# A helical minibinder against GTP pyrophosphokinase

The binder covered a mostly helical surface of a bacterial GTP pyrophosphokinase, where a hydrophobic patch of leucine, isoleucine, alanine and methionine lay beside a loop with exposed backbone. Two helices of the 64-residue binder rested against this surface.

Target sequence: MLSKAIQIAAYWHAGQVDKSGAPYILHPLRVMMSVEGETDKIVAVLHDVLEDTELTADDLRAHKFSSEIREAVQALTRQTGEDYFDFIARIIPNPIARRVKLADIADNLSPARSSGLNMKLEARYQRARHILLGTLKPQSESAPNPLQEQNANIGKEGK

Starting binder sequence: MTEKEEYIKLYKEGVKPHMKVQIRRAFRRYEKGEISLETYEAKKRAHIAQFEAQVEELEKLEKQ

Folding the sequences together gives this model.
Amino acid sequence: MLSKAIQIAAYWHAGQVDKSGAPYILHPLRVMMSVEGETDKIVAVLHDVLEDTELTADDLRAHKFSSEIREAVQALTRQTGEDYFDFIARIIPNPIARRVKLADIADNLSPARSSGLNMKLEARYQRARHILLGTLKPQSESAPNPLQEQNANIGKEGK
Amino acid sequence: MTEKEEYIKLYKEGVKPHMKVQIRRAFRRYEKGEISLETYEAKKRAHIAQFEAQVEELEKLEKQ
Repeated sequence: MLSKAIQIAAYWHAGQVDKSGAPYILHPLRVMMSVEGETDKIVAVLHDVLEDTELTADDLRAHKFSSEIREAVQALTRQTGEDYFDFIARIIPNPIARRVKLADIADNLSPARSSGLNMKLEARYQRARHILLGTLKPQSESAPNPLQEQNANIGKEGK
Repeated sequence: MTEKEEYIKLYKEGVKPHMKVQIRRAFRRYEKGEISLETYEAKKRAHIAQFEAQVEELEKLEKQ
């Protein structure tokens, strides 16, 4: 199943580029290599396919990926119009999705991806990381005040 | 072969069919009269170049 997941991710992400112009296919591969175990690696390499490609949840089922894998990939797929921290919150109860999202955030913060960051994106990733690591109190003293955080651009590069 | 080398090999094997499918789709558009021969040939060259650039970046990652 892992070899199939790798080839599917490579096929469906082929030709996509990140903000720096590098092939997007490198990001899922790095995230996969940073997690342990076959199930986590499958979910990691597939984590953006439902969000960023024409691949569907039905296609994943047709490829015979388990319900455990499909549910984790679905949890990692932000819905249209979904608030980012609502998205992060619904990942918490899925242990596979939680581990993969932490690795995803780590890659987004790494030198390989940091050229696409600004201060707002970095702060959002750091807050998401703390929530996922088990600091289940997002209302810290440093929490953003709605009156102070207007007009943020959080398109696809904010995943 | 290391795990990293195997993963990169599998990734290249996934990227290559994508290139072939895109070239085939462009050829069918040419056959239908939707694009010229010159446009088809330019699209084919672009897909090959895109594939080669992706392979180059995968090979750089393998060496890290």

All structures and binding outcomes here were computed predictions, not measurements. A script chose the mutations and made each variant from the best design so far, called the parent. Below, "position" always refers to the binder, and residue names such as I6 belong to the target unless marked as the binder's.

## Variant 1

The mutations were Y to M at position 11, E to Q at 13, V to R at 21 and Q to A at 50. The tyrosine had contacted I6, A10, I25, L29 and V45 and hydrogen-bonded to the I25 backbone. The glutamate had bonded to Q7, the valine had grazed target Y11, and the glutamine had touched G15.

The predicted consequence was strengthened binding, and this variant became the parent. Methionine kept I6, A10 and L29, the new glutamine kept the Q7 bond, and binder V15 gained A14. Arginine still only grazed target Y11, and alanine made no steady contact. Flexible methionine may have let the helix settle better, though no mutation was tested alone.

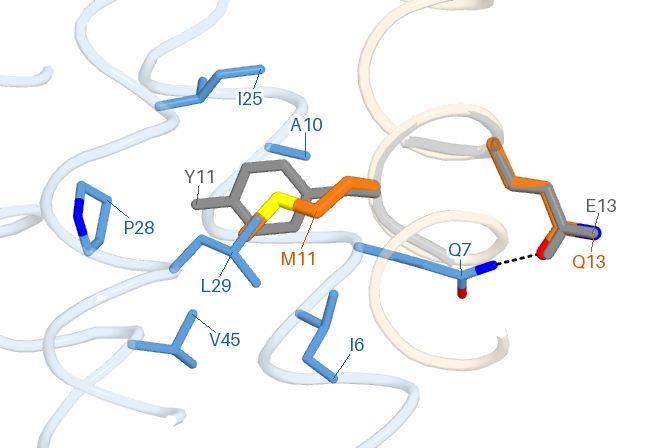
Y to M at position 11 and E to Q at 13, with old side chains gray, new ones orange and target residues, including I6, Q7, A10 and L29, blue. Here and below, any dashes link polar atoms that lie close in one sampled model; some don't hold up in repeat predictions, and the text doesn't count them.

## Variant 2

This variant changed V to E at position 15, P to R at 17, H to Y at 18 and L to M at 61. Valine had covered A10 and A14, proline Y11, histidine Y11 and A14, and leucine L29 and M33.

As a result, predicted affinity decreased sharply. The binder shifted, losing the hydrogen bonds from positions 13 and 54, although arginine bonded to Q7 and methionine reached L26 and R30. Glutamate lost A10, suggesting that a charge suited this nonpolar spot poorly.

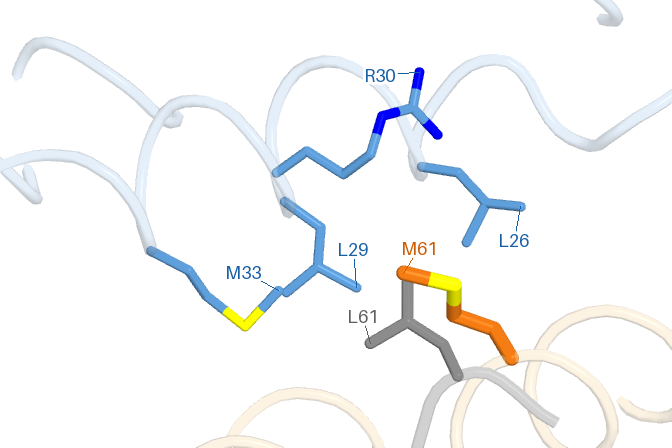
L to M at position 61, beside target L26, L29, R30 and M33.

## Variant 3

Here Y became E at position 7, M became S at 11, G became M at 14 and A became Y at 53. Tyrosine had covered L2, I6, M32 and M33, and methionine I6, A10 and L29. Glycine had skimmed Q7, A10 and Y11, and alanine P23.

Modelled binding afterwards was much weaker, with no reliable placement of the binder. Lost hydrophobic contact or crowding at position 14 could have been responsible.

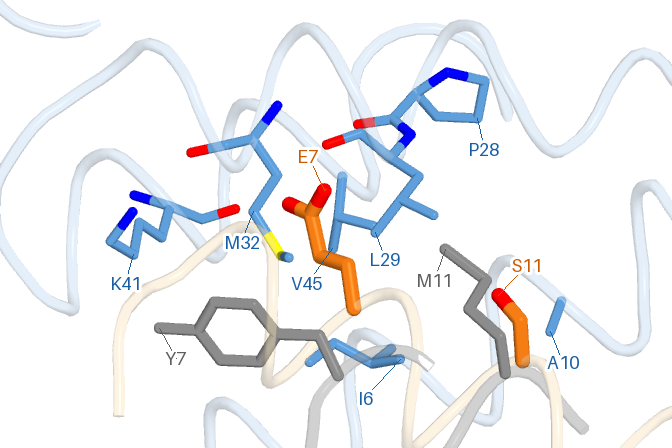
Y to E at position 7 and M to S at 11, overlaid on the parent's pose near target I6, A10, L29 and M32.

## Variant 4

The mutations were L to Y at position 10, G to D at 14, H to L at 18 and L to Y at 61. Position 10 had rested on S3, I6 and Q7, the glycine near A10, the histidine on Y11 and A14, and position 61 on L29 and M33.

Relative to the parent, the variant greatly reduced predicted binding. No dependable complex emerged. Aspartate may have forced a charge into the narrow space over A10.

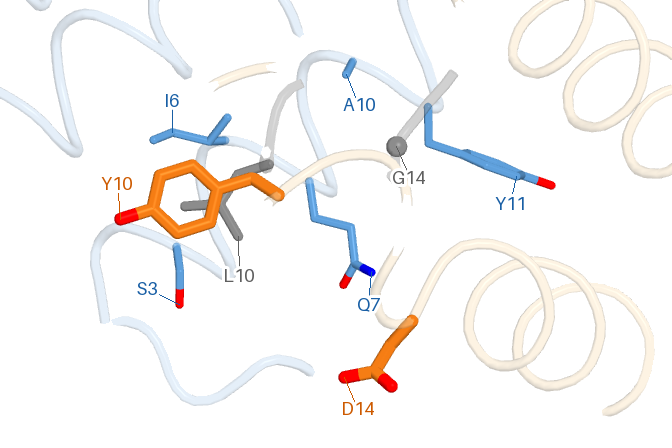
L to Y at position 10 and G to D at 14, with target S3, I6, Q7, A10 and Y11.

## Variant 5

This variant combined Y to E at position 7, L to Q at 10, V to L at 15 and L to Y at 61. The first two residues had shared I6, while valine had touched A10 and A14, and the last leucine L29 and M33.

With these in place, the binder was predicted to fall far short of the parent, and its pose was uncertain. Making two neighbouring hydrophobic residues polar together may have left I6 poorly covered.

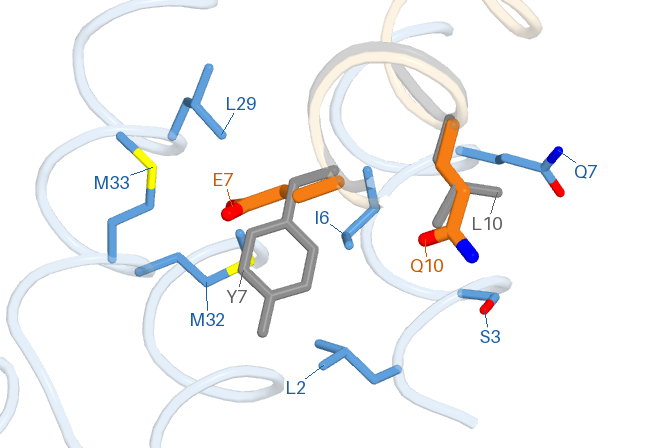
Y to E at position 7 and L to Q at 10, overlaid on the parent's pose near target I6, Q7 and M32.

## Variant 6

The changes were Y to Q at position 7, I to V at 8, M to I at 11 and H to Y at 18. Tyrosine and methionine had covered the patch around I6, isoleucine had brushed L29, and histidine had met Y11 and A14.

The computed consequence was greatly weakened binding, without a trustworthy pose. Tyrosine at position 18, shared with variant 2, was possibly too bulky.

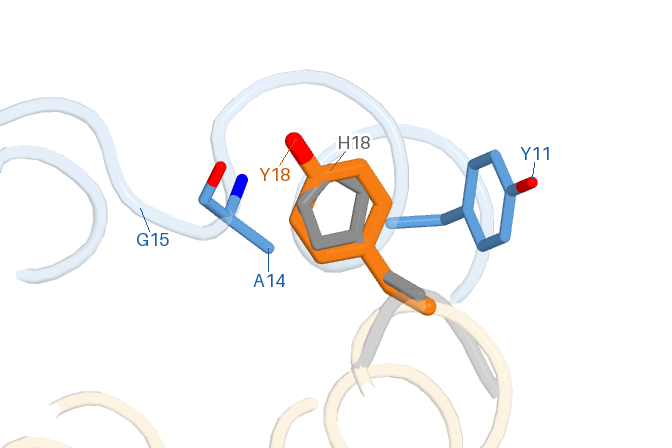
H to Y at position 18, overlaid on the parent's pose near target Y11, A14 and G15.

## Variant 7

Here M became Y at position 11, V became L at 15, R became V at 21 and L became F at 61. Methionine had contacted I6, A10 and L29, valine A10 and A14, and leucine L29 and M33. Arginine had grazed Y11.

Predicted affinity decreased as a result. Tyrosine regained its bond to the I25 backbone, leucine added I25, and phenylalanine added L26 and R30. However, positions 10, 54 and 57 lost Q7, I25 and L26 respectively, so the larger side chains may have disturbed the fit elsewhere.

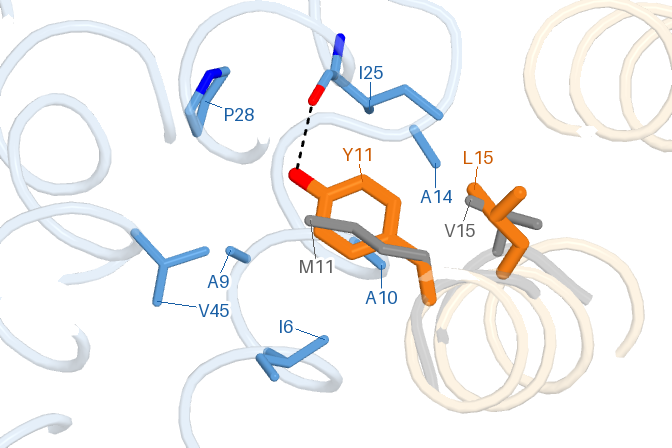
M to Y at position 11 and V to L at 15, with target I6, A10, A14 and I25.

## Variant 8

The mutations were V to L at position 15, H to G at 18, Q to E at 54 and E to A at 57. Valine had touched A10 and A14, histidine Y11 and A14, and glutamate P23 and L26. Glutamine had contacted A14, P23 and I25 and bonded to the G15 backbone.

Predicted binding afterwards was stronger, and this variant became the parent. Leucine and alanine kept their predecessors' contacts, while the new glutamate retained P23 and the G15 bond. Glycine made little contact, but binder R21 now lay against Y11 and W12. Binder M11 traded A10 for I25, which binder L58 lost. Removing the histidine may have let the first helix approach more closely, though its effect was not isolated.

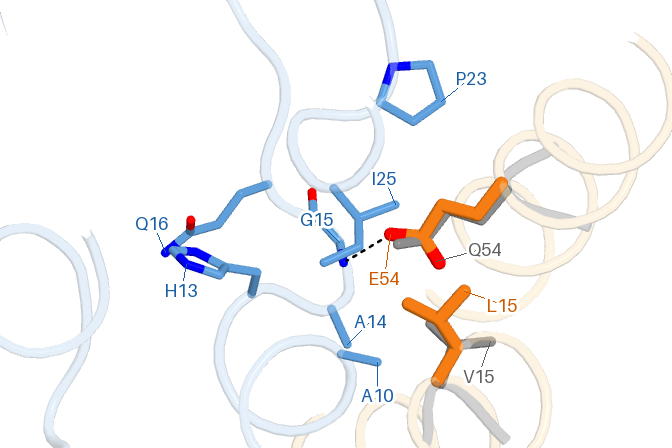
Q to E at position 54 and V to L at 15, with target A10, A14, G15 and P23.

## Variant 9

This variant changed Y to M at position 7, L to Q at 10, R to F at 24 and A to D at 53. Tyrosine had covered L2, I6, M32 and M33, and leucine S3, I6 and Q7. Arginine had just reached Y11, and alanine P23.

The variant did essentially nothing to predicted binding, and the parent was kept. Methionine contacted I6, M32 and K41, while glutamine kept S3 and I6 and hydrogen-bonded to Q7. Position 10 therefore seemed able to accept a polar group with a partner nearby.

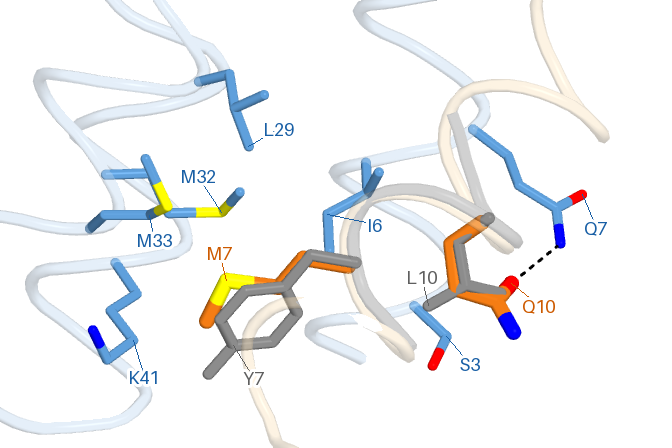
Y to M at position 7 and L to Q at 10, with target S3, I6, Q7, M32 and K41.

## Variant 10

The changes were Q to H at position 13, P to Y at 17, R to K at 25 and E to M at 54. Glutamine had bonded to Q7, proline had touched Y11, and arginine had formed a salt bridge with target E54. The binder's glutamate had touched P23 and bonded to the G15 backbone.

With these in place, the binder appeared to underperform the parent in the prediction. The first three replacements preserved their interactions. Methionine lay against A14, G15 and P23 without the hydrogen bond, which was the likeliest cost.

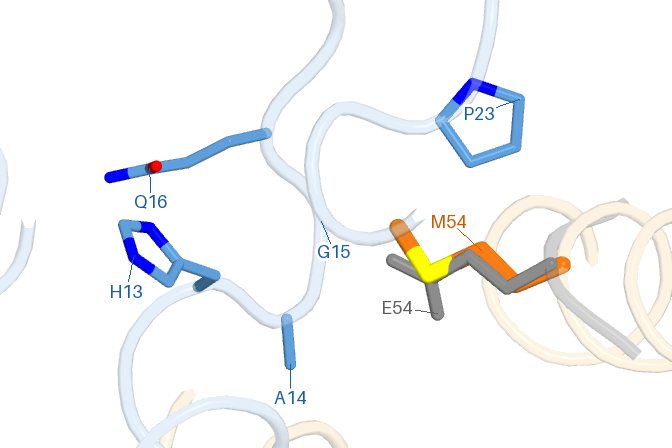
E to M at position 54, beside target A14, G15 and P23.

## Variant 11

Here L became F at position 10, L became V at 15, R became E at 25 and E became K at 54. The leucines had contacted the stretch from S3 to A14, arginine had paired with target E54, and glutamate had bonded to G15.

The predicted consequence was severely weakened binding, with no settled pose. The charge reversals probably set position 25 against a like charge and removed a hydrogen-bond acceptor at 54.

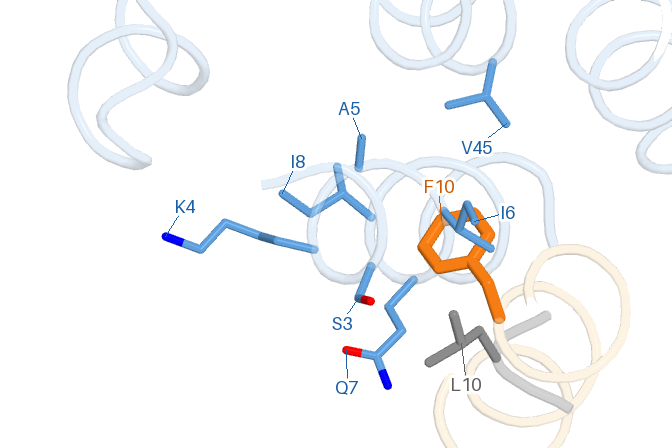
L to F at position 10, overlaid on the parent's pose near target S3, I6 and Q7.

## Variant 12

The mutations were K to L at position 16, G to L at 18, R to A at 21 and E to V at 54. Lysine had made no steady contact, and glycine had skimmed Y11 and A14. Arginine had engaged target Y11, W12 and E54, and glutamate G15 and P23.

As a result, computed affinity fell steeply, and the binder could not be placed reliably. Alanine and valine could not supply the old polar bonds, and leucine may have crowded position 18.

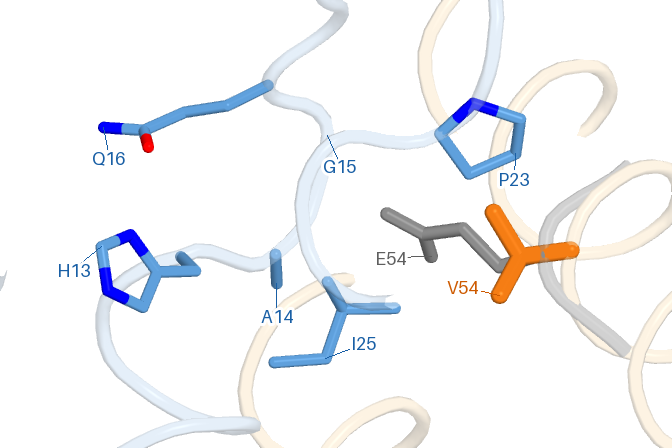
E to V at position 54, overlaid on the parent's pose near target A14, G15 and P23.

## Variant 13

This variant combined E to K at position 6, Y to A at 7, E to N at 52 and K to A at 63. Only the tyrosine had made steady contacts, with L2, I6, M32 and M33.

Predicted binding afterwards was about the same, so the parent stayed. Alanine hardly reached the target, but binder E3 gained a salt bridge with K41, binder I8 met L29 and binder M11 regained A10. Either the ring had contributed little or these contacts compensated.

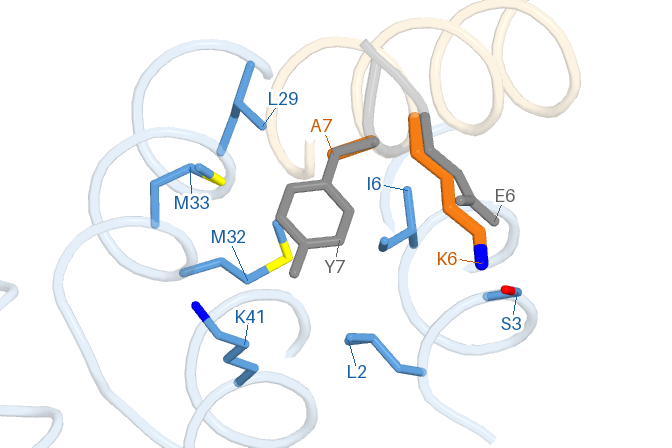
Y to A at position 7 and E to K at 6, with target S3, I6, M32 and K41.

## Variant 14

The changes were M to W at position 11, G to V at 18, Q to N at 22 and E to H at 54. Methionine had sat among I6, I25 and L29, and glycine near Y11 and A14. Glutamine and glutamate had bonded to the backbones of A14 and G15 respectively.

The variant greatly reduced modelled binding and gave no credible pose. Tryptophan and valine may have been too large, and the loop bonds may have been lost.

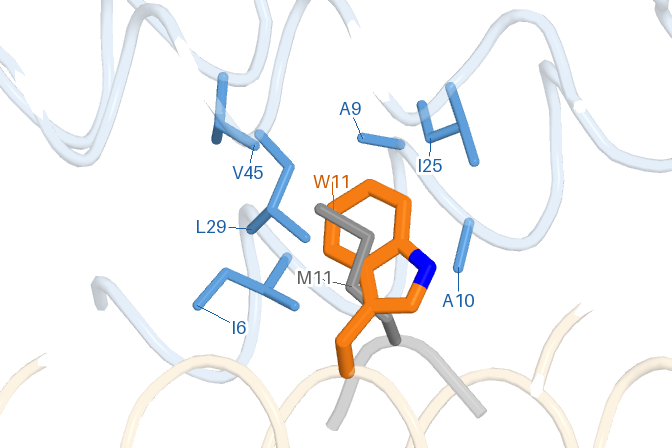
M to W at position 11, among target I6, A10, I25 and L29.

## Variant 15

Here I became V at position 8, P became G at 17, R became K at 25 and L became Y at 61. Isoleucine had brushed L29, proline had touched Y11, arginine had paired with target E54, and leucine had rested on L29.

With these in place, the binder was predicted to roughly match the parent, which was retained. Lysine kept the salt bridge and tyrosine kept L29. Gains at positions 11 and 15 (A10 and I25) perhaps offset losses at 21 and 58 (target E54 and L26).

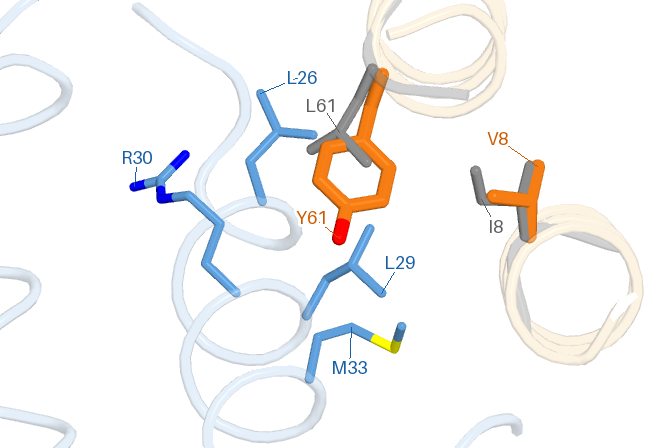
L to Y at position 61 and I to V at 8, with target L26, L29, R30 and M33.

## Variant 16

The mutations were Y to A at position 7, P to G at 17, R to K at 25 and L to Y at 61. The old residues had contacted the target's I6 patch, Y11, E54 and L29 respectively.

The predicted consequence was preserved binding, and the parent stayed. Lysine and tyrosine maintained their contacts, while alanine and glycine made only glancing ones and binder L58 lost L26. Binder E3 reached M33 and again paired with K41, possibly compensating for the missing ring.

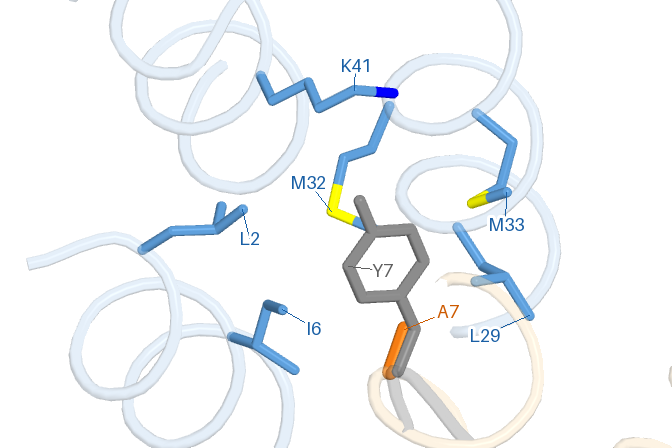
Y to A at position 7, near target I6, M32, M33 and K41.

## Variant 17

This variant changed Y to L at position 7, G to V at 14, R to V at 21 and A to E at 57. Tyrosine had covered the I6 patch, and glycine had skimmed Q7, A10 and Y11. Arginine had engaged target Y11, W12 and E54, and alanine P23 and L26.

Predicted affinity dropped sharply as a result, leaving the pose unresolved. The starting design had accommodated the same residues at 21 and 57, so crowding at 14 was a plausible cause.

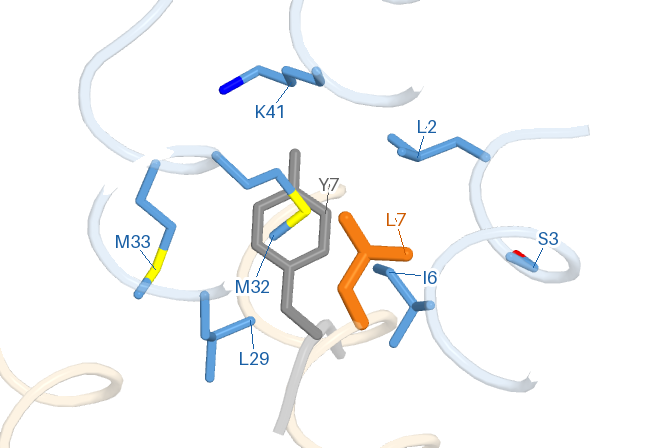
Y to L at position 7, near target L2, I6, M32 and M33.

## Variant 18

The changes were G to M at position 14, G to L at 18, Q to N at 22 and E to V at 54. Both glycines had lain near Y11, while glutamine and glutamate had bonded to the loop at A14 and G15.

Computed binding afterwards was far weaker, with no convincing arrangement of the complex. Replacing both glycines probably held the helix away from the target, and valine could not form the G15 bond.

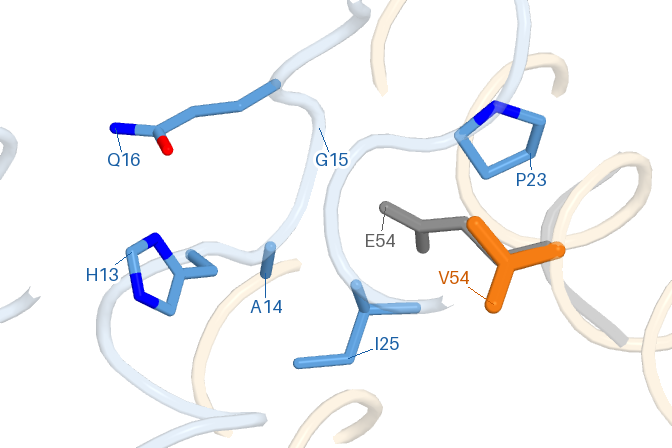
E to V at position 54, overlaid on the parent's pose near target G15, P23 and I25.

## Variant 19

Here K became I at position 4, Q became I at 22, A became I at 53 and E became R at 54. Lysine had grazed M33 and alanine P23, while glutamine and glutamate had bonded to the A14 and G15 backbones.

Relative to the parent, the variant strongly reduced predicted binding and had no reliable pose. Loss of both loop hydrogen bonds was a likely contributor.

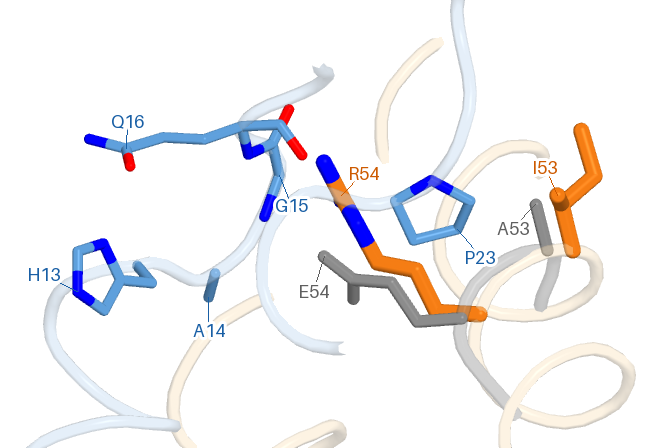
E to R at position 54 and A to I at 53, overlaid on the parent's pose near target A14, G15 and P23.

## The resulting design

Variant 8 was the best design, with predicted binding far better than the start. It carried the mutations of variants 1 and 8, giving binder M11, Q13, L15, G18, R21, A50, E54 and A57.

Final binder sequence: MTEKEEYIKLMKQGLKPGMKRQIRRAFRRYEKGEISLETYEAKKRAHIAAFEAEVEALEKLEKQ

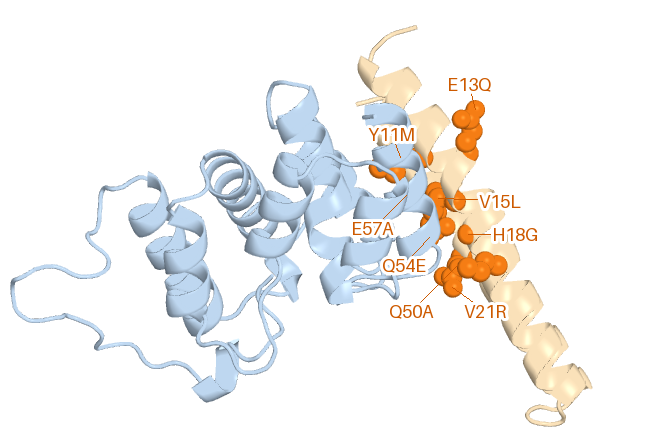
The final complex, with the target pale blue, the binder pale orange and side chains that differ from the start as orange spheres.

The predictions favored medium-sized hydrophobic side chains at the centre of the interface: methionine at position 11 against I6, I25 and L29, and leucine or valine at 15 over A10 and A14. Positions 57, 58 and 61 extended this cover across P23, L26 and L29. Glycine was favored at 14 and 18, where the helix seemed to need room.

Around this core, the predictions favored hydrogen bonds to the loop backbone, from glutamine at position 22 and glutamate or glutamine at 54, and to Q7 from position 13. They also favored arginine at 21 against Y11 and W12, and a positive charge at 25 facing target E54. Positions 7, 10, 17 and 61 tolerated some substitutions.

Because mutations came in groups, individual preferences remained inferences. Taken together, the predictions argued against added bulk at positions 14 and 18, large rings at 11, negative charge at 15 or 25, and hydrophobic or positive residues at 54.